Scientist: The target is a DUF4440 domain-containing protein from Alphaproteobacteria: MRAYQIVPIIVIALALPASAQQSDRSLRHQIESVVSSYAENFNKQNASGIAGLYTKDGVLVSPAGPEKSVEQYYQNAFKTGFNHQDIALEDVSSLGPDAAISMGEVRISGRSQNGSVLEANGRWTAVEVREGGAWKIRLLTAFPTGQAPTAVPSSGAPK

The starting design is an 80-residue minibinder: DIVVKIDEIEGGAILDVANEDADPDDDENSMRFRVEKILEDDKLRYALYNATHGGFYANVAIEEFDTLDEAVEYAKKIFA

Backbone model:
């Protein structure tokens, strides 16, 4: 006569090993340094300094598509009166020892020559790679968020 | 000398700004602006946007003017 035995189910929560968590924090810190340098160069209106954070073949993608020149892209923004970026790094993920992806938010602000306030909000995604021992941007895609500005409504405006 | 090509469109205008002697194939030495007509308190206004690179900056009005000519002169000043 076999005794009926209830075997308890043990649920083991697996935590990431300490070395993996340390590596993720180290990567995050290194990418935060790139993000901080990007904002610092923007806030100094140093367009060539921003371009220098990209790899030789690095690309900035705006809603208009791939930009021919990162430096020229930001020179045009500075001419308009944009002079400040606040960049938030939300997530960083390793793609290997020399590659990462990251994403976050950005607020761009400034003032026109006549004193009007300029402000835009957006989101971004990036691929970073190690180039010459430094983390650099291989690909950055950024796009605006929030409501698009409304021109004179075509449905409500007679011709 | 700075020249502006004005292309009037429904709802506003497109301004292409460049130096008179610029190579017409060198689009890195020019700027594009978009002007939108807006109606504020029954008064027609002209909002200027930087449309050179699209997206982020193209959605932010740089300045508003009472006339298209004022918007054109401001665009030339930015380009200079």
């Amino acid at each position: 006569m076999r005794a009926y035995q209830i075997v308890p189910i043990i649920v083991i929560a697996l935590a990431l090993p300490a070395s993996a968590q340390q590596s993720d924090r180290s990567l995050r810190h290194q990418i935060e340094s790139v993000v901080s340098s990007y904002a610092e160069n923007f806030n100094k209106q140093n367009a060539s300094g921003i371009a220098g954070l990209y790899t030789k073949d690095g690309v900035l993608v705006s809603p208009a598509g791939p930009e021919k020149s990162v430096e020229q892209y930001y020179q045009n923004a500075f001419k308009t009166g944009f002079n400040h970026q606040d960049i938030a790094l939300e997530d960083v993920s390793s793609l290997g020892p020399d590659a990462a992806i990251s994403m976050g938010e950005v607020r761009i602000s400034g003032r026109s020559q006549n004193g009007s306030v300029l402000e835009a909000n957006g989101r971004w995604t990036a691929v970073e790679v190690r180039e010459g021992g430094a983390w650099k941007i291989r690909l950055l895609t950024a796009f605006p968020t929030g409501q698009a500005p409304t021109a004179v409504p075509s449905s409500g405006a007679p011709k | 000398d700075i020249v502006v090509k004005i292309d009037e469109i429904e709802g506003g205008a497109i301004l292409d700004v460049a130096n008179e002697d610029a190579d017409p194939d060198d689009d890195e030495n020019s700027m594009r602006f978009r002007v939108e007509k807006i109606l504020e308190d029954d008064k027609l206004r002209y909002a200027l946007y930087n449309a050179t690179h699209g997206g982020f900056y193209a959605n932010v009005a740089i300045e508003e003017f009472d006339t298209l000519d004022e918007a054109v002169e401001y665009a030339k000043k930015i380009f200079a």

How does it sit?

Colleague: The structures and binding outcomes here are all computed, not measured. A binder loop carrying H53, F56, Y57 and V60 lies against the target's Q72–T80 helix and neighbouring strands. The binder's D27 pairs with target K68, while its E63, Y74 and K77 reach the target's S112–S116 stretch.

Scientist: In the binder, D27→S changes that partner of target K68, H53→N a residue hydrogen-bonded to target S62, E67 and N76, and E63→D one bonded to target S112 and S116. Does this mutant enhance binding?

Colleague: No, it reduces predicted binding. The salt bridge goes and N53 only rests against target Y73, though D63 keeps its bonds. Either loss could be responsible.

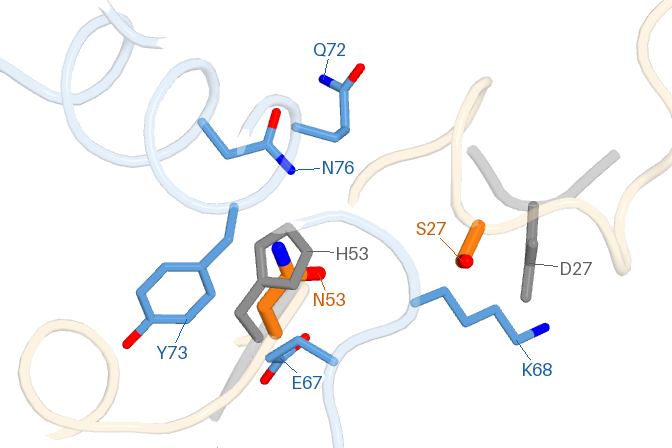
H53→N and D27→S near target E67, K68, Y73 and N76, with old side chains gray, new ones orange and target residues blue. These views use one predicted model apiece and draw its polar contacts as dashes; the discussion ignores those that don't recur across predictions.

Scientist: What affinity change is expected from H53→E, F79→E and A80→I? The binder's helix residue F79 bonds to target K79 through backbone, and A80 grazes that lysine.

Colleague: A large decrease. E53 retains only target Y73, and the backbone bond to K79 disappears. A carboxylate may be unwelcome near target E67.

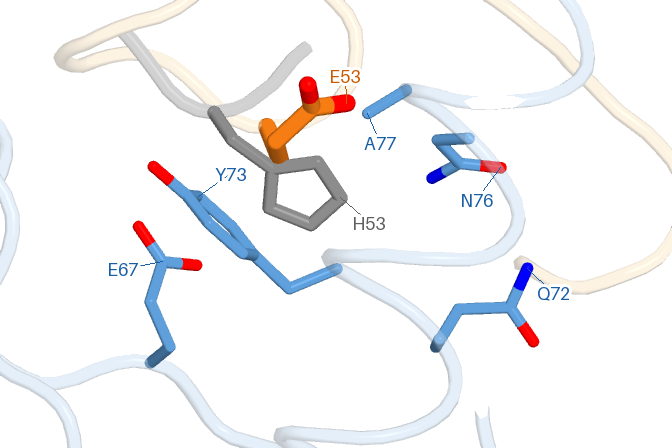
H53→E beside target E67, Y73 and N76.

Scientist: How should H53→F with F65→W compare with the running best, still the starting design? Binder F65 only brushes target N114.

Colleague: Binding is likely impaired. F53 lies against target Y73, N76 and A77 but makes no hydrogen bonds, and W65 finds no lasting partner. A ring alone apparently cannot replace histidine's polar nitrogens.

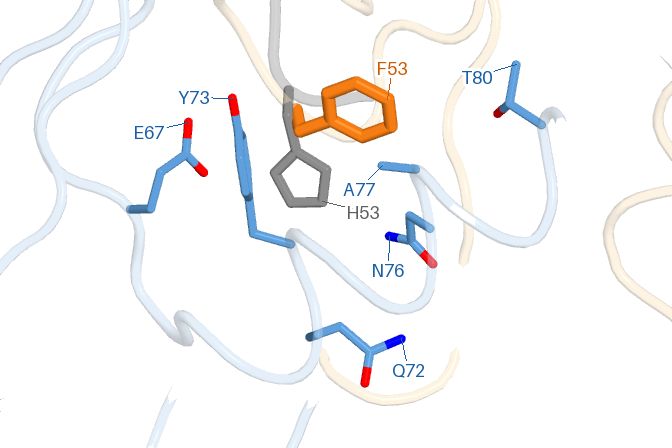
H53→F beside target E67, Y73, N76 and A77.

Scientist: Binder K37 has no regular partner, V60 sits against target F82, L118 and A120, and I78 against target K79. Do K37→H, V60→E and I78→F leave binding better or worse?

Colleague: Much worse, by prediction, with no reliable placement of the binder. Putting a charge on V60's greasy patch is a plausible cause.

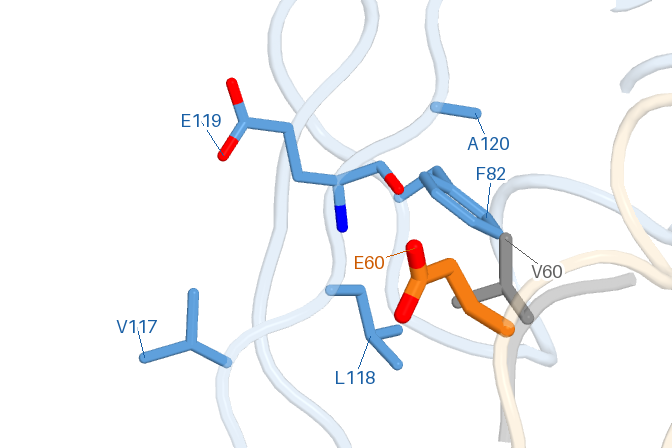
V60→E near target F82, L118 and A120.

Scientist: Binder strand residue M31 touches target N76, while E36 and K37 make no stable contact. Is it true that M31→E, E36→R and K37→N bind more poorly than the running best?

Colleague: Yes, far more poorly in the prediction, and the docking becomes uncertain. Losing methionine's nonpolar contact or disturbing the binder's strand could explain it.

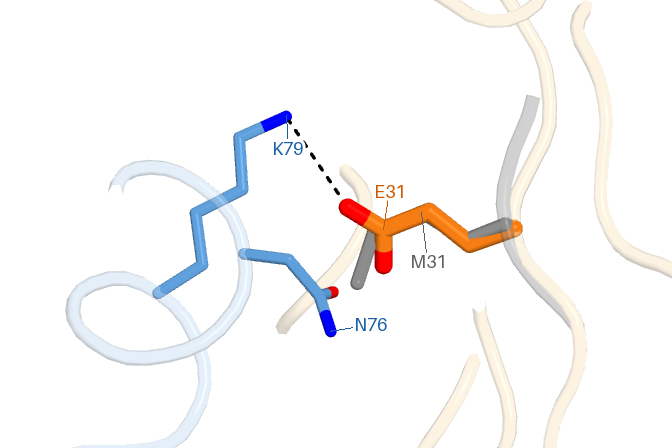
M31→E near target N76 and K79.

Scientist: Binder G55 skims target P63 and P144, A61 skims target L118, and I62 leans on target T80. Do G55→Y, A61→I and I62→Q enhance binding?

Colleague: No, modelled binding falls. Y55 reaches target Y73, N76 and A77, and Q62 adds target L118, but binder H53 loses target E67. The bulky tyrosine may displace the histidine.

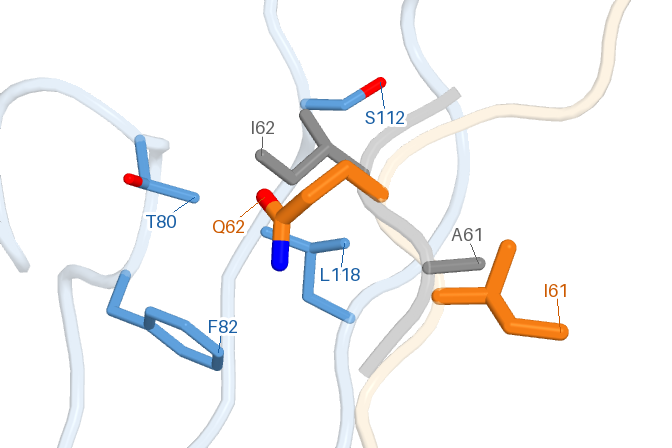
I62→Q and A61→I near target T80, F82 and L118.

Scientist: What change is expected from A18→K, Y57→W and A61→L? Binder A18 lies away from the target, Y57 nestles among target Y73, A77, F82 and I108, and A61 is marginal.

Colleague: An increase in predicted affinity, making this the running best. W57 keeps those neighbours and adds target Y74, while binder T52 and F56 gain hydrogen bonds to target N76 and Y73. The larger ring probably fills the hydrophobic pocket better. K18 and L61 contact little, though no mutation is tested alone.

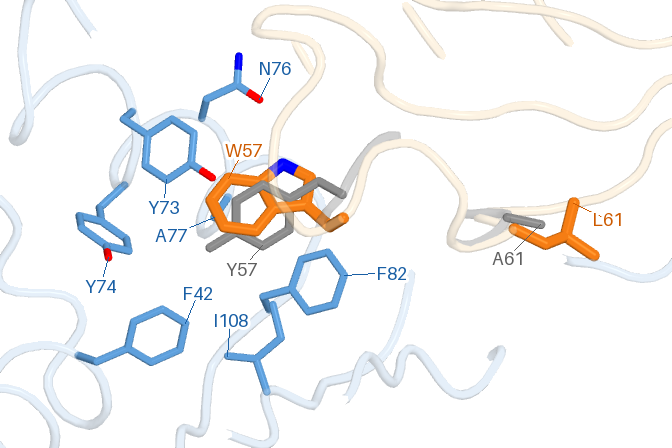
Y57→W and A61→L with target Y73, Y74, A77, F82 and I108.

Scientist: Binder N19 has no steady partner, K77 now just grazes target Q113, and F79 has its backbone bond to target K79. How should N19→K, K77→N and F79→V compare with the running best?

Colleague: Binding is likely improved, so all three are carried forward. N77 gains a backbone bond to target Q113, and V79 keeps F79's. Binder D25 takes over the salt bridge to target K68 as D27 moves to target Q72 and N76. That rearrangement may help, despite K19 lying near the like-charged target K79.

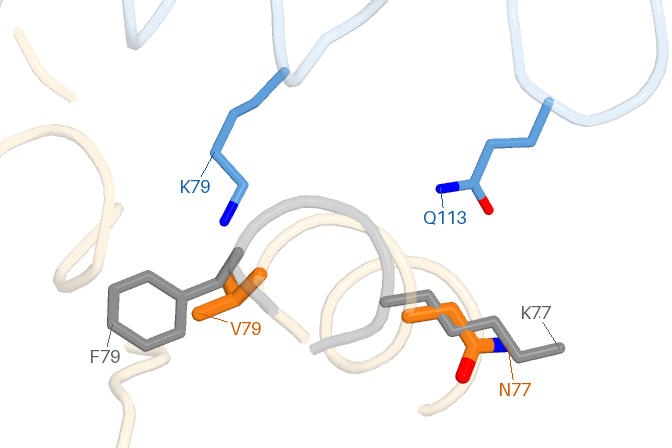
K77→N and F79→V beside target Q113 and K79.

Scientist: Binder N50 hydrogen-bonds to target N76 and T80, G54 brushes target P63 and A64, and L61 brushes target L118. Are N50→Q, G54→A and L61→Y better or worse?

Colleague: Far worse, as computed, with no trustworthy arrangement. Glutamine may overshoot asparagine's partners, or the loop may need glycine's flexibility.

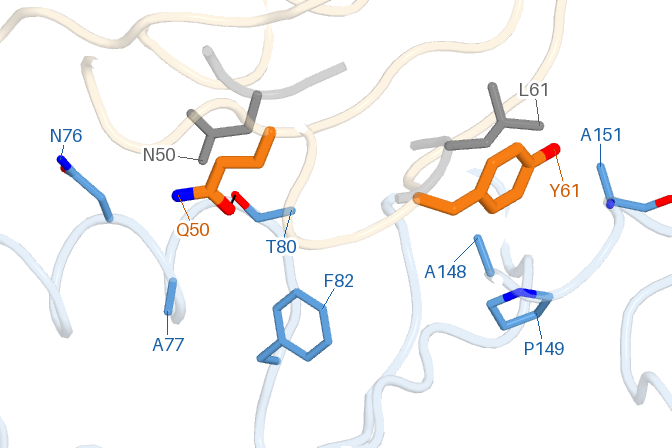
L61→Y and N50→Q near target N76, T80 and F82.

Scientist: D25→T alters the binder's salt bridge to target K68, H53→F its bond to target E67, and W57→H its pocket tryptophan. Would I be right to think this binds more poorly?

Colleague: Yes, predicted binding drops sharply and the binder's position is unresolved. Threonine lacks the charge, phenylalanine lacks the hydrogen bond, and histidine probably underfills the pocket.

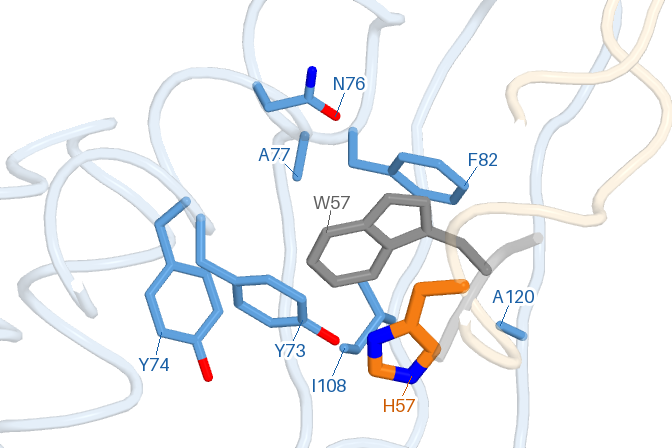
W57→H, laid onto the earlier design's pose, among target Y73, Y74, F82 and I108.

Scientist: Binder D25 pairs with target K68, and F56 spreads across target V106, I108, A120–G122 and A142–P144. Do D25→F and F56→R enhance binding?

Colleague: No, they greatly reduce predicted binding. F25 touches target K68 without pairing charges. R56 meets target P63 and A142 and bonds to Y73, but abandons most of the patch, which probably suits a charged group poorly.

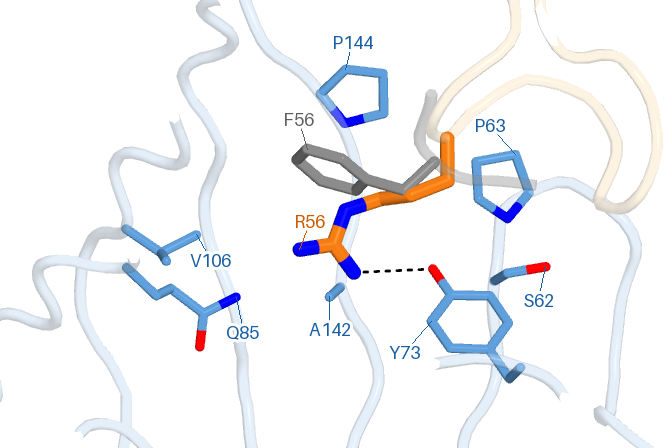
F56→R near target P63, Y73, V106 and A142.

Scientist: What affinity change is expected from H53→R and F56→L, at the binder's contacts with target E67 and that same patch?

Colleague: A large decrease. R53 forms a salt bridge with target E67 and bonds to the backbone of P66, but leaves Y73. L56 holds only target A142–P144, suggesting that hydrophobicity is insufficient without the ring's breadth.

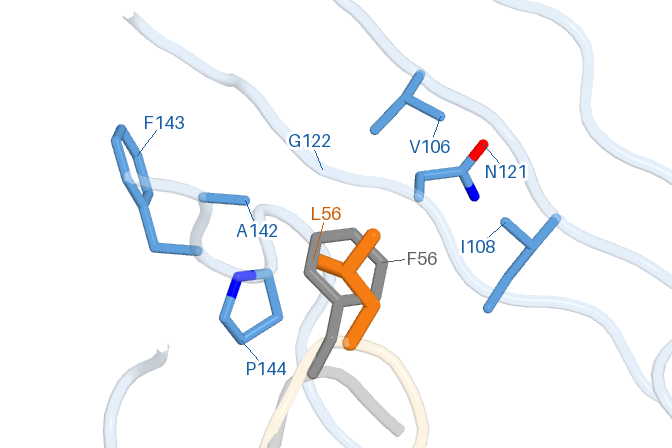
F56→L among target V106, I108 and A142–P144.

Scientist: Binder E28 lies along target Q75 and K79, F56 covers its patch, and I62 touches target T80. How should E28→R, F56→V and I62→P compare with the running best?

Colleague: Binding is likely much impaired, and no dependable complex emerges. Valine is smaller still than leucine, arginine may repel target K79, and proline may break the binder's strand.

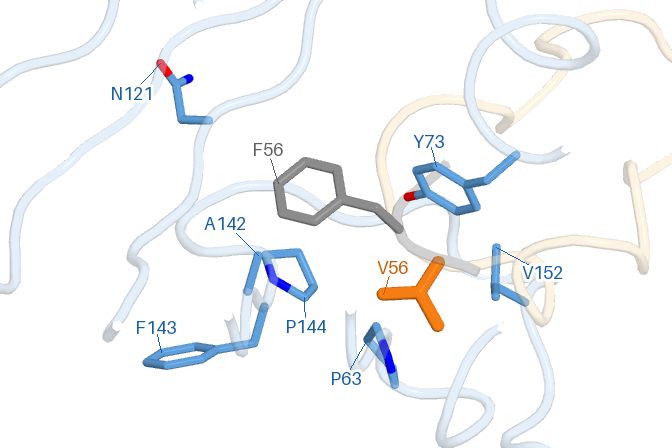
F56→V near target Y73, N121 and A142–P144.

Scientist: Binder D27 contacts target Q72 and N76, W57 fills its pocket, and E63 bonds to target S112 and S116. Do D27→S, W57→N and E63→D leave binding better or worse?

Colleague: Much worse, the prediction says. S27 retains both neighbours and D63 switches to target N114, but N57 merely grazes target N76 and F82. The vacated pocket looks like the main cost.

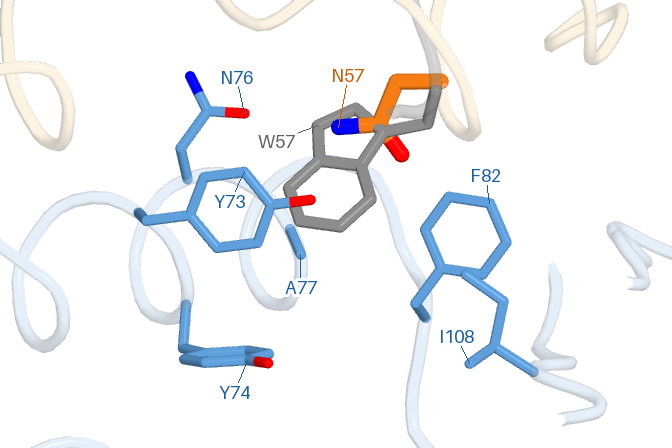
W57→N among target Y73, Y74, N76, F82 and I108.

Scientist: Binder M31 now touches target K79, I62 touches target T80, and binder Y74 hydrogen-bonds along target S112–N114. Is it true that M31→Q, I62→V and Y74→F bind more poorly?

Colleague: Yes, much more poorly as modelled, with the binding mode left unclear. Phenylalanine lacks tyrosine's hydrogen-bonding hydroxyl, and the other mutations reduce nonpolar surface; any of them could matter.

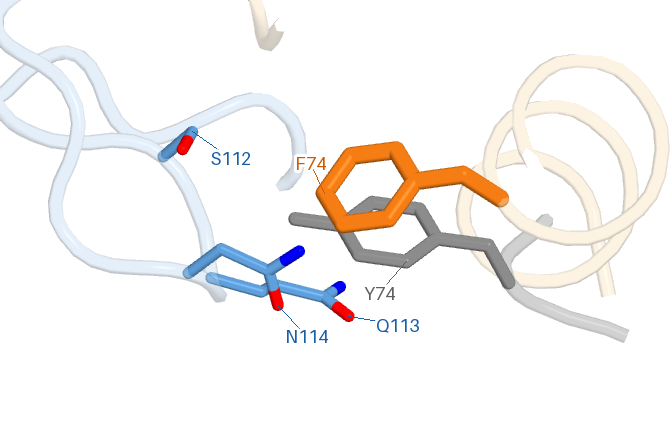
Y74→F beside target S112, Q113 and N114.

Scientist: Binder E28 rests on target Q75 and K79, with a backbone bond to the latter, while E64 has no consistent partner. Do E28→V and E64→I enhance binding?

Colleague: Yes, they enhance predicted binding, and both are kept. V28 preserves those contacts and adds target Q72, although binder Y74 loses its bonds to target S112 and N114. Valine may fit snugly against the nonpolar stems of the helix's side chains. I64 stays off the target, so contacts cannot explain any effect it has.

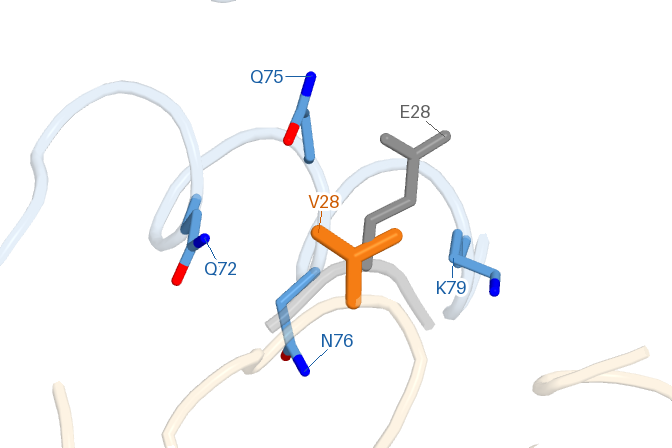
E28→V against target Q72, Q75 and K79.

Scientist: Which design comes out best overall?

Colleague: That one, carrying A18→K, N19→K, E28→V, Y57→W, A61→L, E64→I, K77→N and F79→V. It is predicted to bind far better than the start, with a confidently modelled interface.

Its sequence is: DIVVKIDEIEGGAILDVKKEDADPDDDVNSMRFRVEKILEDDKLRYALYNATHGGFWANVLIEIFDTLDEAVEYAKNIVA

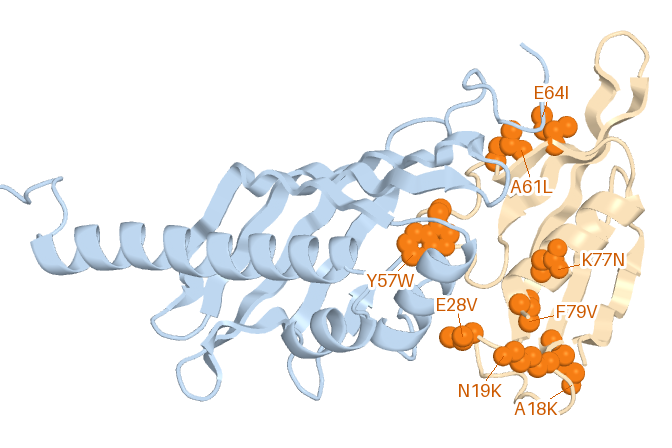
The final complex, with the target pale blue, the binder pale orange and side chains that differ from the start as orange spheres.

Scientist: So what does this target want from a binder?

Colleague: Mutations always come in groups, so single positions are inferences. The predictions favor a hydrophobic loop: phenylalanine at binder position 56 over target V106, I108 and A142–P144, tryptophan at 57 beside target Y73, Y74 and F82, and valine at 60 against target L118 and A120.

Around it, they favor binder H53 bonding to target E67, N50 and T52 to target N76, E63 and Y74 along target S112–S116, and an aspartate near target K68. Nonpolar side chains at binder 28 and 62 suit the target's helix.

They disfavor shrinking the aromatics at 56 and 57, putting charge at 56 or 60, replacing H53 or M31, and enlarging the loop glycines at 54 and 55.